Client: The target is the TubC N-terminal docking domain-containing protein from Rubrobacter xylanophilus.

Target sequence: MHDGQEGAALRQLLEDAGFRRVERGSGKVYWEEPESGRLLSEEAAVKRLRKEGERRLREAGWEPSGSEEGYWSSPESGRLYPWYAALGLLNAGESP

Starting minibinder: SKEFREILKEIKDPKERKEYARKILKERGFKALDEDDLDVFAELVLDIAESGNIEELFKPDSPEYIALKRGWKEDGIIENFKRILEELLGQ

Computed backbone of the complex, before any changes:
């Protein structure tokens, strides 16, 4: 489970990517994948989000950090962001 | 079953609990399409093991059931899962 700020960002990114949120009465959250329609655990959904998101980051000129796992440098500034923050900026058409 | 629940109680680490559930699903003949498929069904087993509410999962208006039906329309995967779940956690 991710912390509140990171978790909220990840869930928004999942929704932006077309995943459908499925919440059980217990409070556990699952995700329906957009292409297959299959239900995924949140961990599996985030893993898929990250893989596709990092592919998109690279195509857009972002570069993975050689020293900080999971961080990406902006093509315009060189500033480092964790992958989910970089993906959020990419989705907004920004690279500060 | 009583044995599944008792073993599960002794596994404290969430990752190990999920791996145990995955193992048991495979042993009981659950045929996942891939590892992520097995992962979500293992999570459902663990969730219901805590809640004890198998019937709730399979109600027509259950969000999980609706999603499962939409995503796995073929080959009786849902019915096979239900059978295994009842064997493990029923009675």
């Amino acid at each position: 489970m991710h912390d509140g700020q990171e978790g909220a960002a990840l869930r928004q990114l999942l929704e932006d990517a077309g995943f459908r949120r499925v919440e059980r009465g217990s409070g556990k959250v699952y995700w329906e994948e957009p292409e297959s329609g299959r239900l995924l655990s949140e961990e599996a959904a985030v893993k898929r989000l990250r893989k596709e998101g990092e592919r998109r980051l690279r195509e857009a000129g972002w570069e993975p950090s050689g020293s900080e796992e999971g961080y990406w440098s902006s093509p315009e500034s060189g500033r480092l962001y964790p992958w989910y923050a970089a993906l959020g900026l990419l989705n907004a058409g920004e690279s500060p | 079953s009583k044995e599944f629940r008792e073993i599960l109680k002794e596994i404290k680490d969430p990752k190990e609990r999920k791996e145990y559930a995955r193992k048991i699903l495979k042993e009981r003949g659950f045929k996942a399409l891939d590892e992520d498929d097995l992962d979500v069904f293992a999570e459902l087993v663990l969730d219901i093991a805590e809640s004890g509410n198998i019937e709730e999962l399979f109600k027509p208006d259950s969000p999980e059931y609706i999603a499962l039906k939409r995503g796995w329309k073929e080959d009786g995967i849902i019915e096979n899962f239900k059978r295994i779940l009842e064997e493990l956690l029923g009675q």

Consultant: All structures and binding effects discussed here are computed predictions, not measurements.

Client: What does glutamine in place of the binder's Glu43 do? The glutamate pairs with the target's Lys28 and rests against its Tyr30.

Consultant: Predicted binding is about the same, so the starting design stays. Glutamine keeps the Tyr30 contact and adds a backbone hydrogen bond there, suggesting the salt bridge is dispensable.

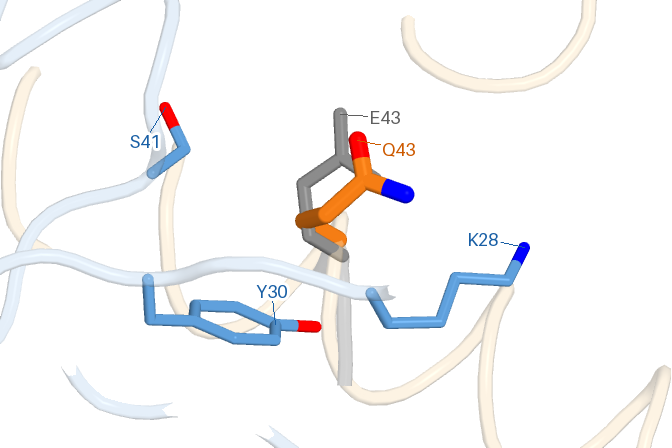
Glutamine in place of Glu43 near the target's Lys28, Tyr30 and Ser41, with the old side chain gray, the new orange and target residues blue. In every panel, a dashed line is a polar contact in that particular model; a bond that most other predictions lack is treated as absent in the text.

Client: And alanine in place of Leu68, which lies against the target's Leu39?

Consultant: The mutant underperforms in silico, with no reliable placement on the target. Alanine is probably too short to maintain that hydrophobic contact.

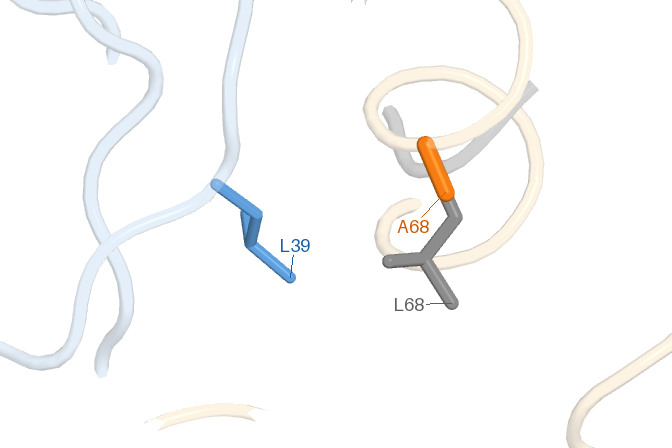
Alanine in place of Leu68, with the target's Leu39.

Client: Take glutamine in place of Lys18, methionine in place of Leu57 and serine in place of Pro63. Lys18 pairs with the target's Glu43, Leu57 grazes its Arg24, and Pro63 its Val22 and Glu23.

Consultant: Predicted affinity is far lower, and the arrangement of the complex is uncertain. Losing a charge pair or proline's rigidity could matter, but the effects can't be separated.

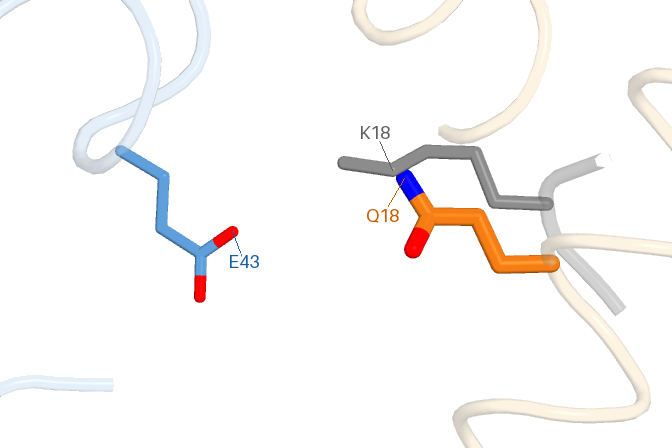
Glutamine in place of Lys18, with the target's Glu43.

Client: What about tyrosine in place of Asp37, which only brushes the target's Arg38?

Consultant: This is predicted to bind better and becomes the best design so far. From the binder's third helix, tyrosine hydrogen-bonds to the target's Glu33 and Arg48 and lies against both, along with Arg38 and Leu40. Its ring and hydroxyl seem suited to this partly greasy, partly charged patch.

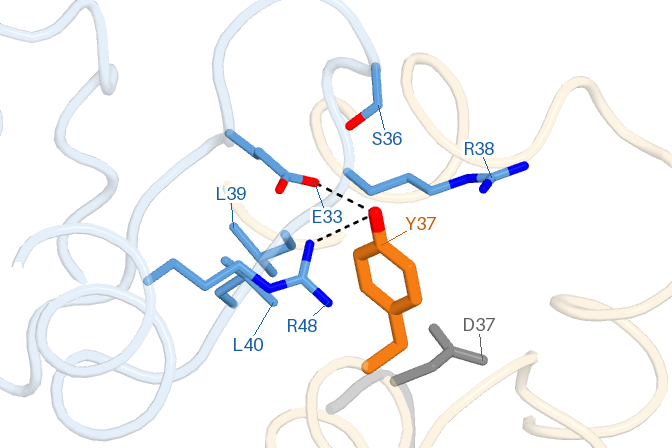
Tyrosine in place of Asp37 among the target's Glu33, Arg38, Leu40 and Arg48.

Client: With Tyr37 kept, consider arginine in place of Leu33, tryptophan in place of Asp34 and proline in place of Gly71. Leu33 has no stable contact, Asp34 pairs with the target's Arg48, and Gly71 makes a backbone hydrogen bond to its Arg38.

Consultant: The predicted effect is strongly negative, leaving no dependable model of the complex. Proline may distort the fifth helix, while the other changes make the binder less negative near target arginines.

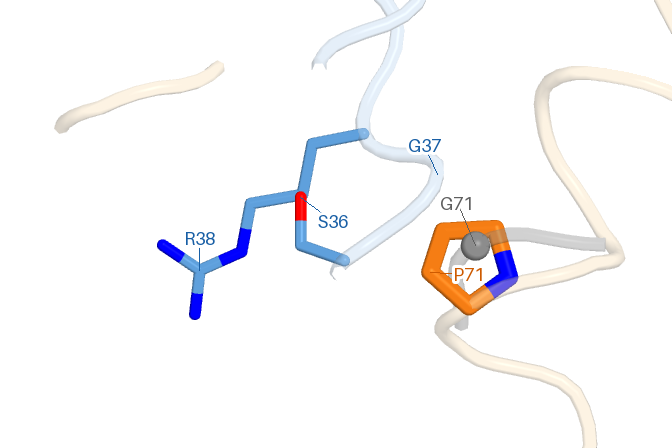
Proline in place of Gly71 near the target's Ser36, Gly37 and Arg38.

Client: Next are tyrosine in place of Lys18, glutamate in place of Asp36 and threonine in place of Glu43. On the target, Lys18 pairs with Glu43, and Asp36 contacts Ala44 and pairs with Arg48. The binder's Glu43 pairs with target Lys28, touches Ser41 and sits near the target's own Glu43.

Consultant: Predicted binding is much weaker, with no trustworthy pose. Keeping a negative charge at 36 isn't enough in this combination, though any of the changes could be responsible.

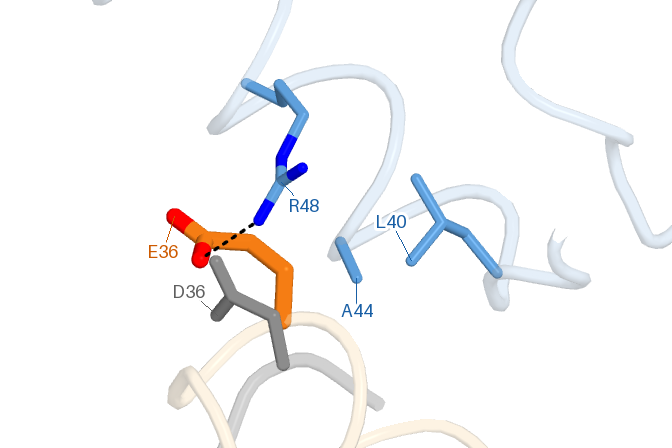
Glutamate in place of Asp36 near the target's Leu40, Ala44 and Arg48.

Client: How about alanine in place of Leu33, methionine in place of Tyr37 and glycine in place of Arg70? Leu33 lacks a steady partner, Tyr37 covers the target's Glu33, Arg38, Leu40 and Arg48, and Arg70 pairs with its Glu32 near its Arg20.

Consultant: Predicted affinity is essentially unchanged, so the Tyr37 design stays. Ala33 and Met37 make no lasting contact, and Gly70 just grazes the target's Ser36. The contacts don't explain the tie, although relieving repulsion from Arg20 might offset the losses.

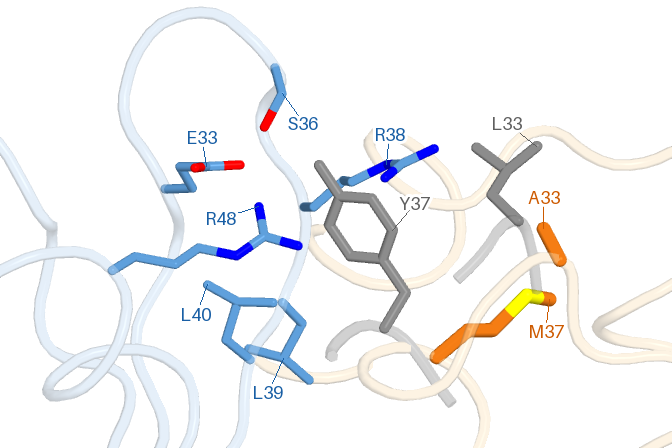
Methionine in place of Tyr37 and alanine in place of Leu33, with the target's Glu33, Arg38, Leu40 and Arg48.

Client: Suppose we have aspartate in place of Tyr37, phenylalanine in place of Val40 and glycine in place of Ala67. Tyr37 covers that same patch, Val40 touches the target's Leu39, Leu40 and Ser41, and Ala67 its Glu32 and Leu39.

Consultant: The mutant is predicted to bind far worse and can't be placed reliably. Besides undoing the tyrosine gain, it may crowd position 40 and loosen the helix at 67.

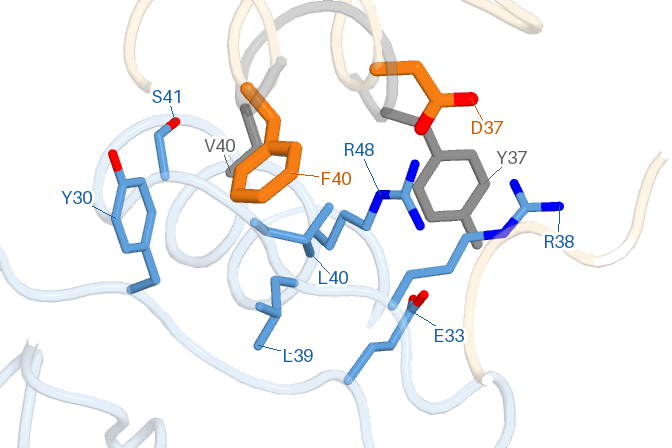
Aspartate in place of Tyr37 and phenylalanine in place of Val40, near the target's Tyr30, Arg38, Leu39 and Leu40.

Client: And lysine in place of Asp36 alone? The aspartate sits against the target's Ala44 and pairs with its Arg48.

Consultant: It underperforms badly in silico, with no convincing pose. Reversing the charge probably turns attraction to Arg48 into repulsion.

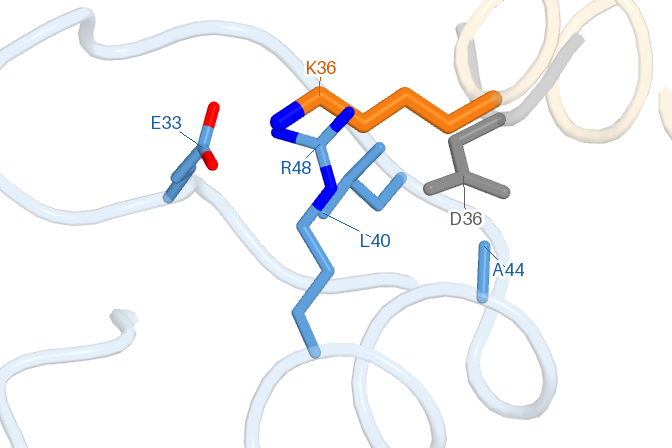
Lysine in place of Asp36, laid onto the earlier design's pose near the target's Ala44 and Arg48.

Client: What of tyrosine in place of Leu33, threonine in place of Tyr37 and asparagine in place of Asp47? Leu33 has no firm contact, and Tyr37 spans the patch around target Arg38. Asp47 pairs with the target's Arg24 and Lys28 and hydrogen-bonds to its Tyr30.

Consultant: Predicted binding is weaker. Tyr33 only skims Arg38, Thr37 has no steady partner, and Asn47 merely rests on Lys28. The lost salt bridges and ring contacts may both contribute.

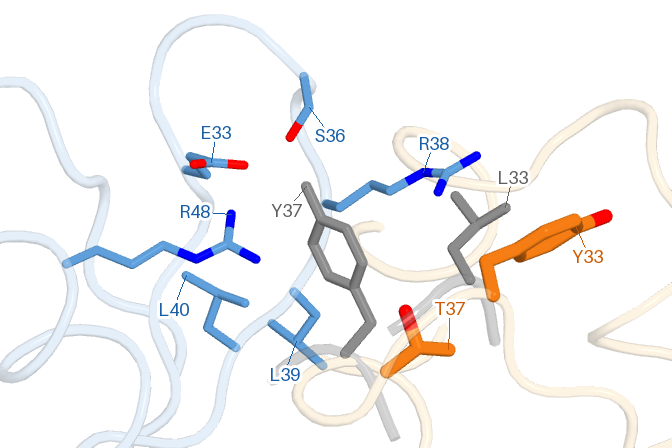
Threonine in place of Tyr37 and tyrosine in place of Leu33, near the target's Glu33, Arg38, Leu40 and Arg48.

Client: Now take valine in place of Asp36, isoleucine in place of Val40 and valine in place of Leu44. Asp36 meets the target's Ala44 and Arg48, Val40 its Leu39, Leu40 and Ser41, and Leu44 its Tyr30.

Consultant: Predicted affinity is much lower, and the binder's position is unresolved. Losing the Asp36 charge is a plausible cause, but the added valines could also weaken the helix.

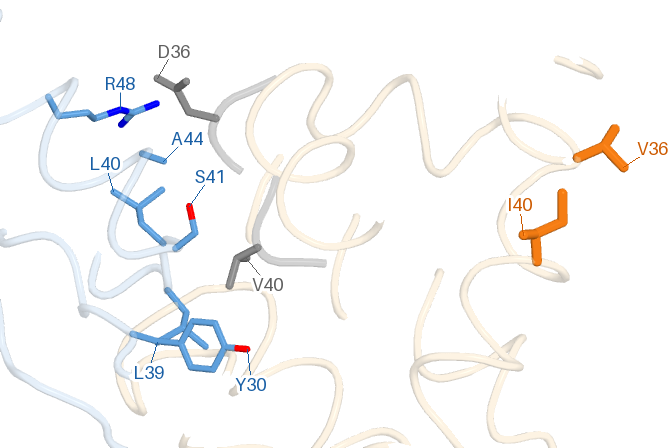
Valine in place of Asp36 and isoleucine in place of Val40, laid onto the earlier design's pose near the target's Leu39, Leu40 and Arg48.

Client: What about just arginine in place of Tyr37, whose target partners are Glu33, Arg38, Leu40 and Arg48?

Consultant: The predicted effect is negative. Arginine still touches Arg38 but loses the hydrogen bonds and brings positive charge close to Arg38 and Arg48, which likely repel it.

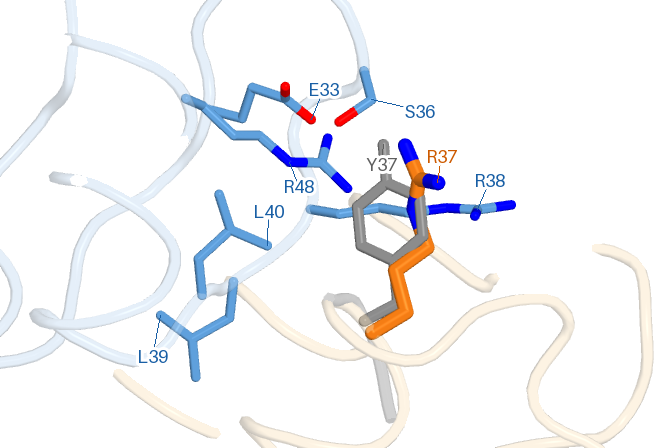
Arginine in place of Tyr37 near the target's Glu33, Arg38 and Arg48.

Client: Consider lysine in place of Tyr37, glutamate in place of Ala67 and threonine in place of Gly71. Tyr37 has those same partners, Ala67 touches the target's Glu32 and Leu39, and Gly71 makes its backbone bond to target Arg38.

Consultant: This is predicted to bind far worse, without a credible pose. Lys37 and Glu67 would each face like charges, and threonine may not fit where glycine does.

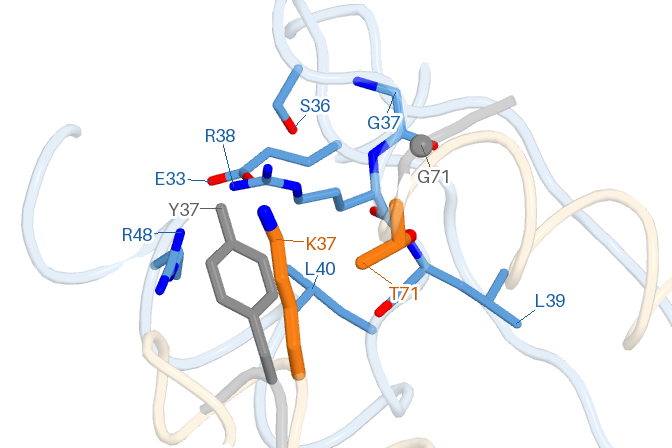
Lysine in place of Tyr37 and threonine in place of Gly71, laid onto the earlier design's pose near the target's Gly37, Arg38 and Arg48.

Client: And tyrosine in place of Leu57, a fourth-helix residue with no steady target contact?

Consultant: It outperforms the best design so far in silico and takes its place. Tyr57 has no steady contact either. Elsewhere, the binder's Glu43 gains a hydrogen bond to target Tyr30, while other contacts, including the Lys18 salt bridge, disappear. The contacts don't readily explain the gain.

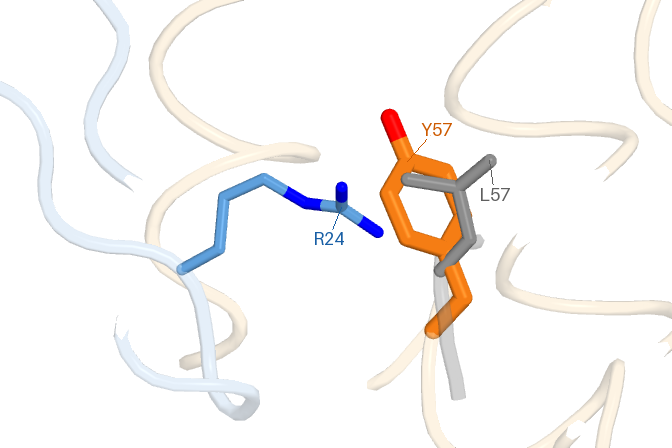
Tyrosine in place of Leu57, with the target's Arg24.

Client: With Tyr37 and Tyr57 kept, what about asparagine in place of Asp36, phenylalanine in place of Leu68 and methionine in place of Arg70? On the target, Asp36 touches Ala44 and pairs with Lys47 and Arg48, Leu68 meets Leu39, and Arg70 pairs with Glu32 near Arg20.

Consultant: Predicted binding is far weaker, and no pose is dependable. Asparagine resembles aspartate but can't form its salt bridges; phenylalanine's bulk or the lost Arg70 pairing could also contribute.

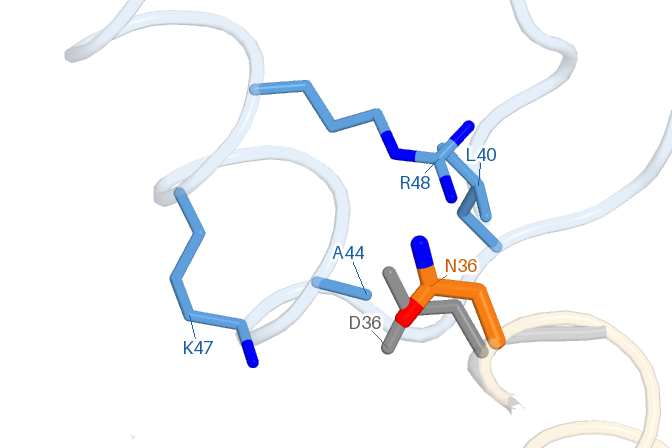
Asparagine in place of Asp36, laid onto the earlier design's pose near the target's Ala44, Lys47 and Arg48.

Client: How about glutamate in place of Tyr37, asparagine in place of Lys69 and tyrosine in place of Trp72? Tyr37 now contacts the target's Glu33, Arg38 and Leu40, Lys69 has no regular partner, and Trp72 leans on target Arg38.

Consultant: The mutant underperforms by a wide margin in silico. Glu37 pairs with Arg38, Tyr72 touches Arg38 and Leu39 and hydrogen-bonds to the latter's backbone, and Asn69 stays unengaged. These gains apparently don't make up for losses that include the Tyr37 ring and the binder's Gly71 backbone bond.

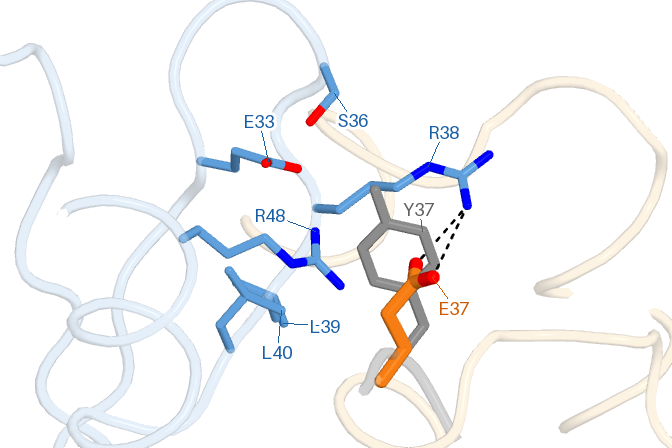
Glutamate in place of Tyr37 near the target's Glu33, Arg38 and Leu40.

Client: Take methionine in place of Val40, leucine in place of Glu43 and serine in place of Asp75. Val40 touches the target's Tyr30, Leu39 and Leu40, Glu43 bonds to its Lys28 and Tyr30, and Asp75 has no stable contact.

Consultant: Predicted affinity is higher, making this the best design so far. Met40 keeps valine's partners, the binder's Leu43 and Leu44 lie against Tyr30, and Ser75 remains unengaged. The binder's Asp47 swaps its salt bridge from target Arg24 to Lys28. Better hydrophobic cover of Tyr30 may help, though no change is isolated.

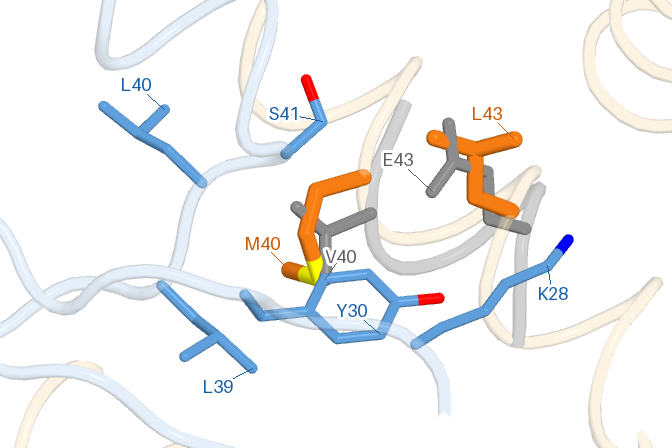
Methionine in place of Val40 and leucine in place of Glu43, near the target's Lys28, Tyr30, Leu39 and Leu40.

Client: On that design, what does proline in place of Ser1 do? The serine has no lasting target contact.

Consultant: The predicted effect is neutral, and it isn't kept. Proline makes no contact either, as seems reasonable for a tip away from the interface.

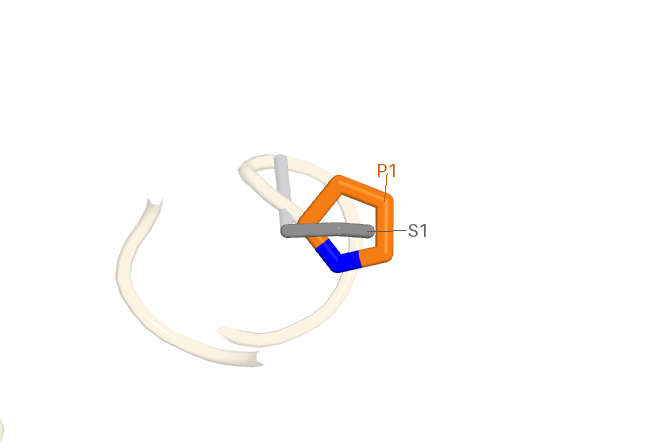
Proline in place of Ser1, with no target residue close enough to draw.

Client: And valine in place of Ala21, glutamate in place of Leu33 and isoleucine in place of Val45? Leu33, in a loop, grazes the target's Arg38, and the others have no steady target contact.

Consultant: The mutant is predicted to bind better, and all three changes are kept. The binder's Glu33 forms a salt bridge with Arg38, and its Trp72 gains contact with target Leu39. The charge pair is a plausible reason, though Val21 and Ile45, still without target contacts, might help the fold.

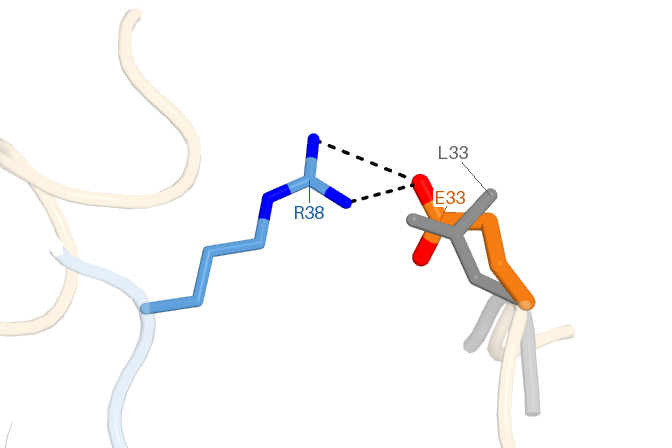
Glutamate in place of Leu33, with the target's Arg38.

Client: Which design is best overall?

Consultant: That last mutant, which is predicted to bind far better than the starting design and has a confidently modelled interface.

Final sequence: SKEFREILKEIKDPKERKEYVRKILKERGFKAEDEDYLDMFALLILDIAESGNIEEYFKPDSPEYIALKRGWKESGIIENFKRILEELLGQ

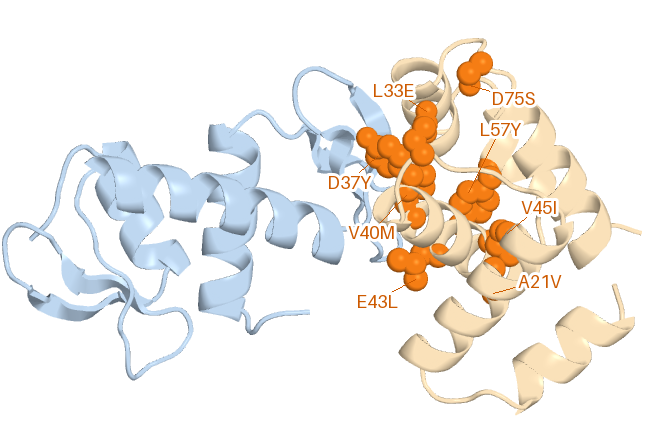
The final complex, with the target pale blue, the binder pale orange and side chains that differ from the start as orange spheres.

Client: So what does this target want from a binder?

Consultant: The predictions favor acidic residues facing its positive charges: the binder's Glu33 for target Arg38, Asp34 for Arg48, Asp36 for Lys47 and Arg48, Asp47 for Lys28, and Glu64 for Arg24. Asp36 looks especially important, since every mutant replacing it has far weaker predicted binding, though only lysine is tried alone.

They also favor hydrophobic cover for the target's Tyr30, Leu39 and Leu40, supplied by the binder's Met40, Leu43, Leu44, Ala67 and Trp72. Tyrosine is favored at binder position 37, although a methionine combination ties, and at 57, where it touches target Arg24 in the final model.

The predictions argue against positive charge at binder positions 36 and 37 and against trimming Leu68 to alanine. Replacing Ala67 or Gly71 also looks risky, though that evidence comes only from combined changes.